Interviewer: The target is a DUF4286 family protein from Sphingobacteriaceae: MFIYNITILIEESIEQEWLSWVKINFIQTVMETGFFQSYQMLQVTDSPNEGLTYCVQFRTNEISSLQSYQSLYAPQIESEQQLAFANQLVTFSSTMKIIDEQ

The starting minibinder is: SKLITIIMTEIVTLDEENQTVIVDVHTKASDGKESKKRAMFTLGNFKDTRDILAKAMQKYIGLPPSAVDGVFKALN

Structure prediction before any mutation:
Amino acid sequence: MFIYNITILIEESIEQEWLSWVKINFIQTVMETGFFQSYQMLQVTDSPNEGLTYCVQFRTNEISSLQSYQSLYAPQIESEQQLAFANQLVTFSSTMKIIDEQ
Amino acid sequence: SKLITIIMTEIVTLDEENQTVIVDVHTKASDGKESKKRAMFTLGNFKDTRDILAKAMQKYIGLPPSAVDGVFKALN
């Protein structure tokens, strides 16, 4: 099981607009590609830095599905967030493998 | 304790059409572990967000301060 994790640091002032936008526009668009089975959205509660920190995590059983999303869709879909909230957020993405879970 | 050698490669891409900077970091350790991480942000006014970006890149993608400075110089 693999996770495509996106950490998103946002300005506090855009939180409500961004939360609506990310769920309606970003997450739905990524899920509609069909490469991921599920997602989870989290807020980092112990971030002492300015702004707010969120994570969106997309799950797939197949690393090839994650790699296909990254090559085919990620540049277009993920750049839309950057354009919609220019200079108000930054994203950090990484690929993870689930090693253990209950 | 073991000594582990880490090779880190960073690639900076400017997507001028979308005014977006993409920083790709590939880490390969001598114990065979690899990671692939990406930071993405707009080209906007770096002066207003530069310190936040610098700290976040070190924290979330593991770039040392000198590598972060190199990324910012490449964008000027």

Designer: All structures and binding effects here are computed, and only experiments could confirm them.

Interviewer: How does the first trial, G44M+A56S+K59E, fare?

Designer: It ranks lower than the start, which remains the reference. Originally, binder Gly44 hydrogen-bonds through its backbone to target Asn87, Ala56 rests against target Phe92, and Lys59 has no lasting contact. Serine may be too polar beside that ring, but the variant cannot be placed reliably.

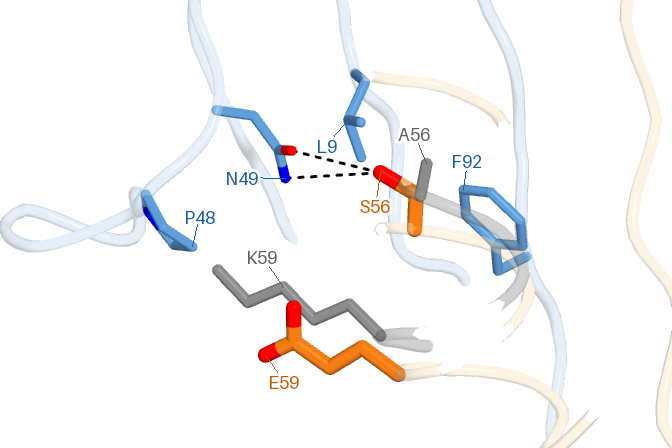
A56S and K59E near target Leu9, Asn49 and Phe92, with old side chains gray, new ones orange and target residues blue. These views use one predicted model apiece and draw its polar contacts as dashes; the description keeps to bonds found in a majority of the models.

Interviewer: What about M40V+A56L+Y60L?

Designer: Predicted affinity is lower, and the binding mode is uncertain. In the reference, Met40 in strand 3 lies against target Glu78 and Gln82, while Tyr60 in helix 2 covers target Thr7, Leu9 and Phe92. Shortening both may cost packing, and leucine could crowd the space binder Ala56 fills.

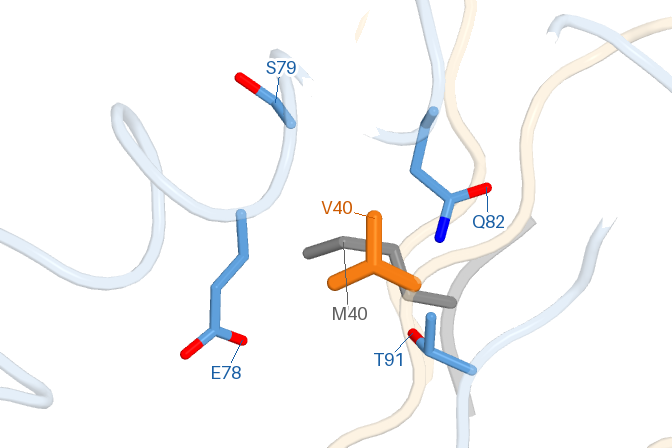
M40V, overlaid on the reference pose, near target Glu78, Gln82 and Thr91.

Interviewer: And A39R+M40K+Y60L?

Designer: This also ranks lower, with no dependable placement. Binder Ala39 and Tyr60 normally meet target Phe92, and Met40 meets target Glu78 and Gln82. Lysine could in principle pair with that glutamate, but adding charges and removing a ring probably spoils the packing.

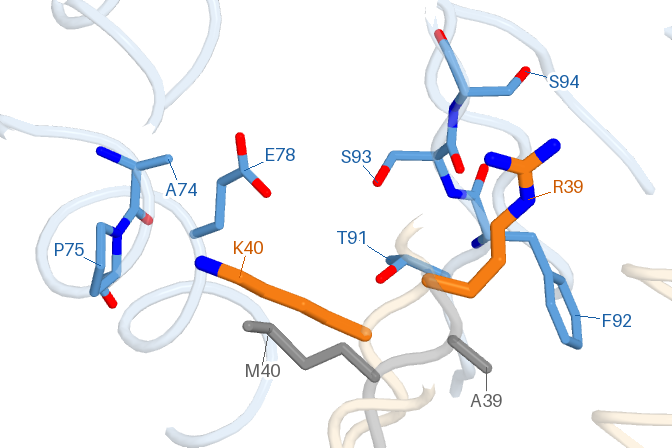
M40K and A39R, overlaid on the reference pose, near target Glu78 and Phe92.

Interviewer: What does A39Y do alone?

Designer: The modelled interaction gets weaker. The binder's small alanine fits against target Phe92, whereas tyrosine yields no convincing complex, suggesting there is little room here.

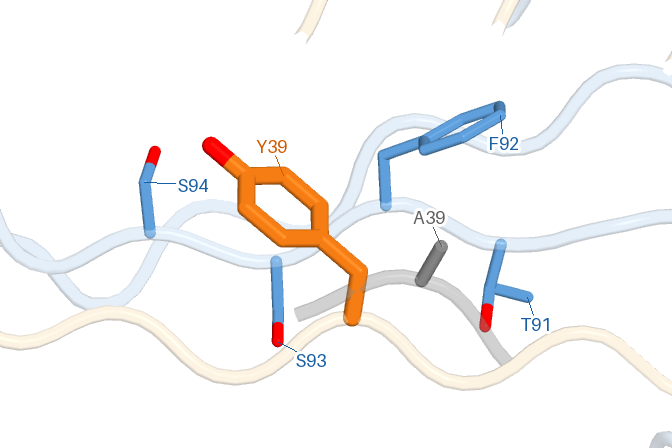
A39Y, overlaid on the reference pose, beside target Phe92 and Ser94.

Interviewer: How about T20K+R38K+F41H?

Designer: It ranks lower. In the reference, Thr20 grazes target Gln82, Arg38 pairs backbones with target Ser93, and Phe41 covers target Val90. The new contacts are unresolved, though polar histidine may be a poor partner for valine.

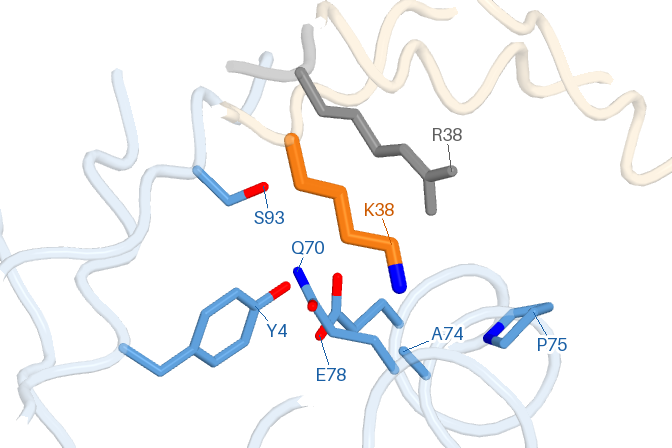
R38K, overlaid on the reference pose, near target Glu78 and Ser93.

Interviewer: What happens with L53I?

Designer: Predicted affinity is essentially unchanged, so leucine stays. Either side chain reaches target Val90 from helix 2, so this contact apparently tolerates different branching. The backbone hydrogen bond from binder Gly44 to target Asn87 disappears at no evident cost.

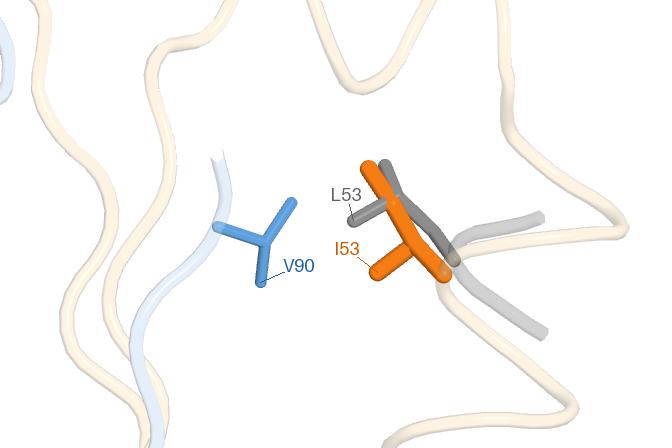
L53I beside target Val90.

Interviewer: And F41M+I52K+I61L?

Designer: The modelled interaction gets far stronger, making this the reference. Binder Met41 keeps the contact with target Val90, and Leu61 the one with target Phe92. Lys52 gives up isoleucine's faint touch on target Glu50, and binder Gly44 loses its hydrogen bond. Flexible methionine or reshaped leucine may fit more snugly, and lysine may suit an exposed site, but the contacts don't explain the gain or single out a substitution.

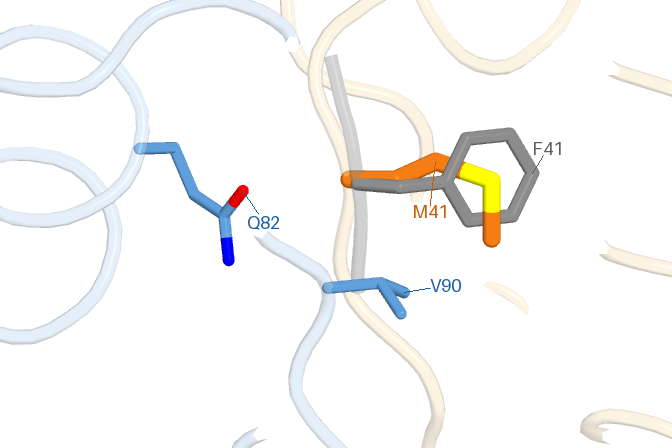
F41M near target Gln82 and Val90.

Interviewer: From there, what does R38F+A39L+L53F give?

Designer: Far lower predicted affinity, with no reliable pose. The reference's Arg38 pairs backbones with target Ser93, while its Ala39 and Leu53 meet target Phe92 and Val90. Bulkier hydrophobic groups might hold the strands apart.

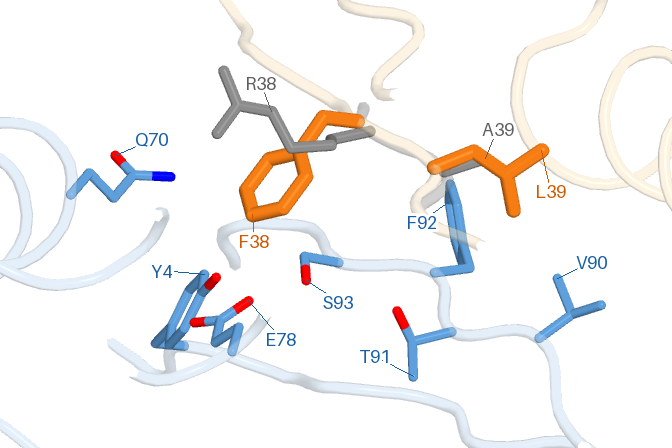
R38F and A39L near target Glu78, Phe92 and Ser93.

Interviewer: How does K37T+A56G+Y60K compare?

Designer: It ranks far lower, and its contacts are uncertain. Binder Lys37 only brushes target Ser93 and Ser94, but binder Ala56 and Tyr60 both cover target Phe92. Losing the methyl and the ring plausibly strips that cover, and glycine may also loosen the helix.

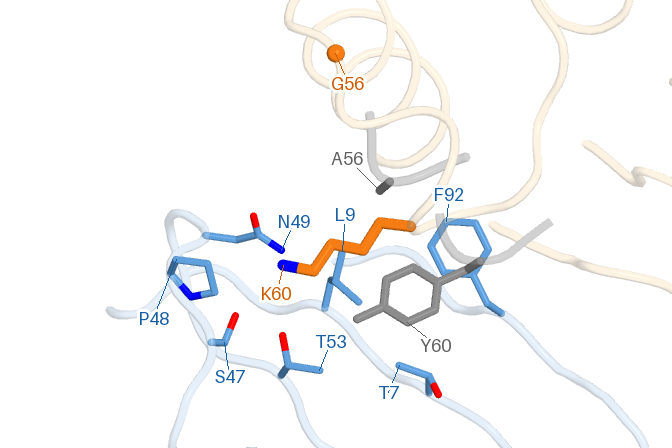
Y60K and A56G, overlaid on the reference pose, near target Thr7, Leu9 and Phe92.

Interviewer: What about R38L+A39T+T42K?

Designer: The modelled interaction is far weaker, without a trustworthy arrangement. Binder Thr42 ordinarily nestles against target Gln82 and Ala86 and hydrogen-bonds to Asn87, a fit that long lysine is unlikely to copy. The other substitutions could also disturb the strand beside target Phe92 and Ser93.

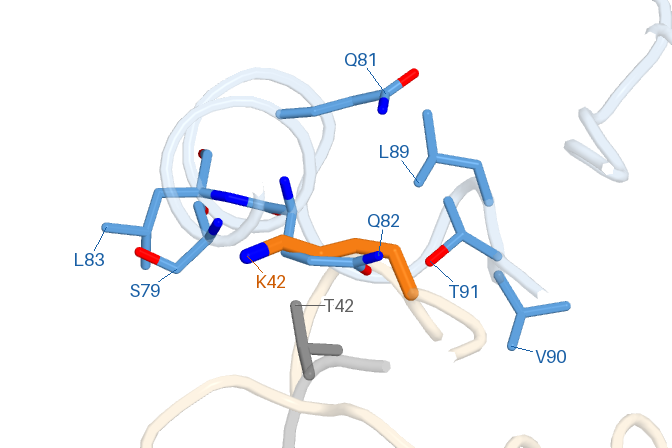
T42K, overlaid on the reference pose, near target Gln82 and Leu89.

Interviewer: And T20I?

Designer: Predicted affinity is higher, and this becomes the reference. In the binder's strand 2, threonine contacts only target Gln82, while isoleucine also reaches Ser79 and Leu83. The larger nonpolar side chain seems to cover that target helix better.

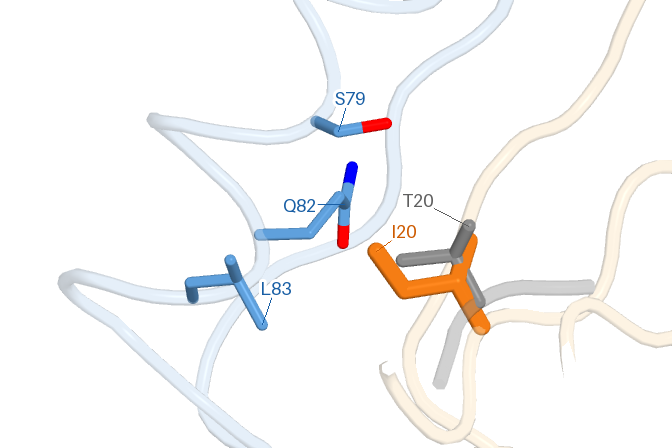
T20I beside target Ser79, Gln82 and Leu83.

Interviewer: What comes of T27V+G44K+P65A?

Designer: It ranks about level, so none is kept. Binder positions 27 and 65 stay off the interface, while Lys44 leans on target Asn87, which glycine only skims. Binder Lys52 gains a salt bridge to target Glu50, but binder Thr42 and Asn45 lose hydrogen bonds with target Asn87. These changes may cancel.

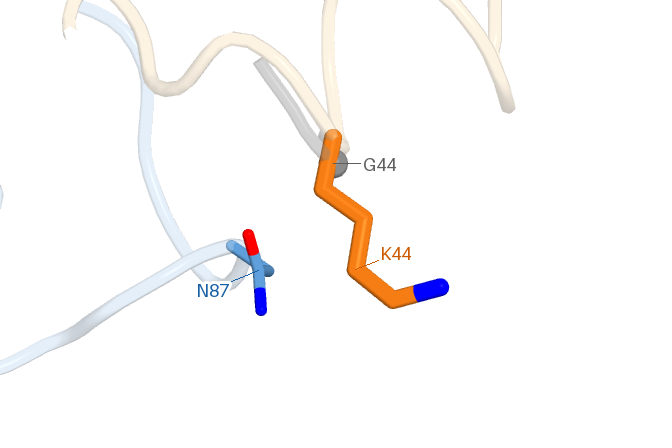
G44K beside target Asn87.

Interviewer: What does Y60L do by itself?

Designer: Predicted affinity is far lower. The binder's tyrosine spans target Thr7, Leu9 and Phe92, and with leucine no clear binding mode remains. Hydrophobicity alone seems insufficient, and this patch probably needs a ring's reach and flat face.

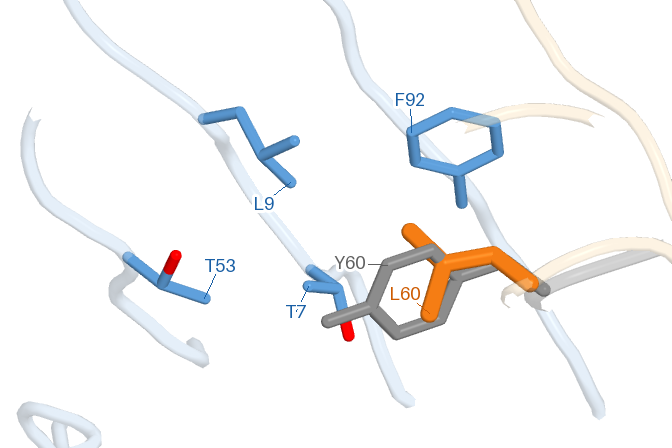
Y60L near target Thr7, Leu9 and Phe92.

Interviewer: How does T49N fare?

Designer: It ranks higher and is carried forward. At this binder loop position, threonine has no persistent target contact, and asparagine just grazes target Asn87. That hardly explains the gain, though asparagine might favor a helpful loop shape.

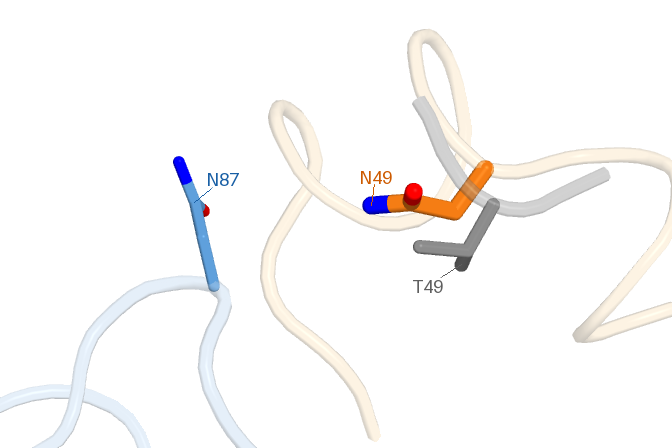
T49N near target Asn87.

Interviewer: And T42P?

Designer: The modelled interaction gets much weaker. Proline touches target Asn87 but loses threonine's hydrogen bonds to it and the packing against target Gln82 and Ala86. Binder Ile20 also leaves target Leu83, and binder Asn45 loses its bond to the backbone of target Leu89, although binder Arg38 gains one to target Ser93. Proline has neither a hydroxyl nor a backbone NH, which likely unravels this polar network.

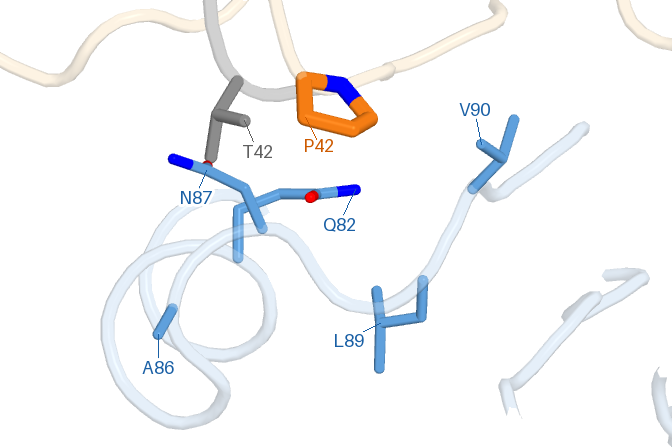
T42P near target Gln82, Ala86 and Asn87.

Interviewer: What about R38E?

Designer: Predicted affinity stays about the same, and arginine is retained. Glutamate sits near the like-charged target Glu78, yet backbone pairing with target Ser93 survives. The main chain appears to matter more than charge here.

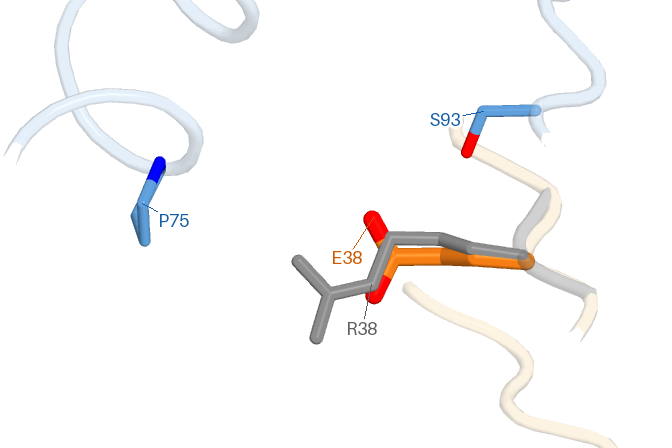
R38E near target Pro75 and Ser93.

Interviewer: And A39G+L53F+Y60F?

Designer: It ranks far lower. Binder Phe60 keeps tyrosine's packing partners and Phe53 still meets target Val90, but Gly39 only skims target Thr91 and Phe92. Losing alanine's packing and making the strand more flexible could be responsible, as could the extra bulk at 53 or the missing hydroxyl at 60.

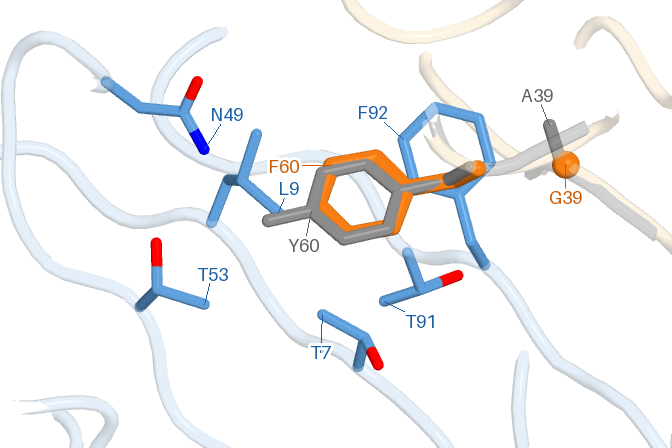
Y60F and A39G near target Thr7, Leu9, Thr91 and Phe92.

Interviewer: Which design ranks highest overall?

Designer: The one carrying T20I+F41M+T49N+I52K+I61L, with a confidently modelled interface and far higher predicted affinity than the start: SKLITIIMTEIVTLDEENQIVIVDVHTKASDGKESKKRAMMTLGNFKDNRDKLAKAMQKYLGLPPSAVDGVFKALN

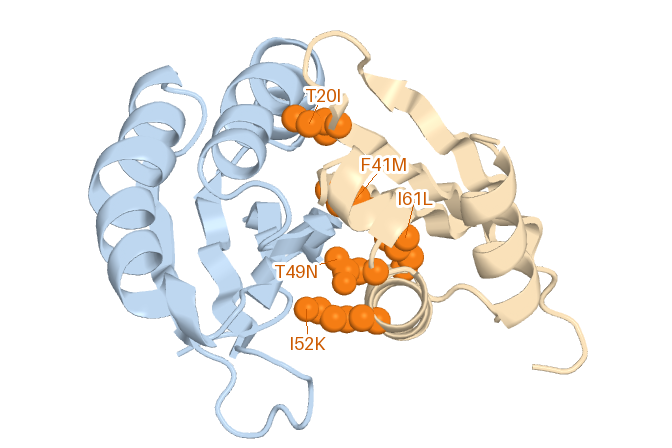
The final complex, with the target pale blue, the binder pale orange and side chains that differ from the start as orange spheres.

Interviewer: What does this target want from a binder?

Designer: The predictions favor a strand whose positions 38 and 40 pair backbones with target Ser93 and Thr91, with binder Met40 lying along target Glu78 and Gln82. Around target Phe92, they favor small Ala39 and Ala56, aromatic Tyr60 and aliphatic Leu61 on the binder. Target Val90 takes binder Met41 and leucine or isoleucine at 53, though Met41, Lys52 and Leu61 are supported only as a set.

Along the target helix, the models prefer nonpolar Ile20 on the binder, with Thr42 hydrogen-bonding to target Asn87 and asparagine at binder position 49 nearby. The clearest things to avoid are tyrosine at 39, proline at 42 and leucine at 60, each of which lowers predicted affinity alone. Every variant that replaces binder Ala39 ranks lower, whether the new residue is larger or smaller, so close fit appears to count for more than added bulk.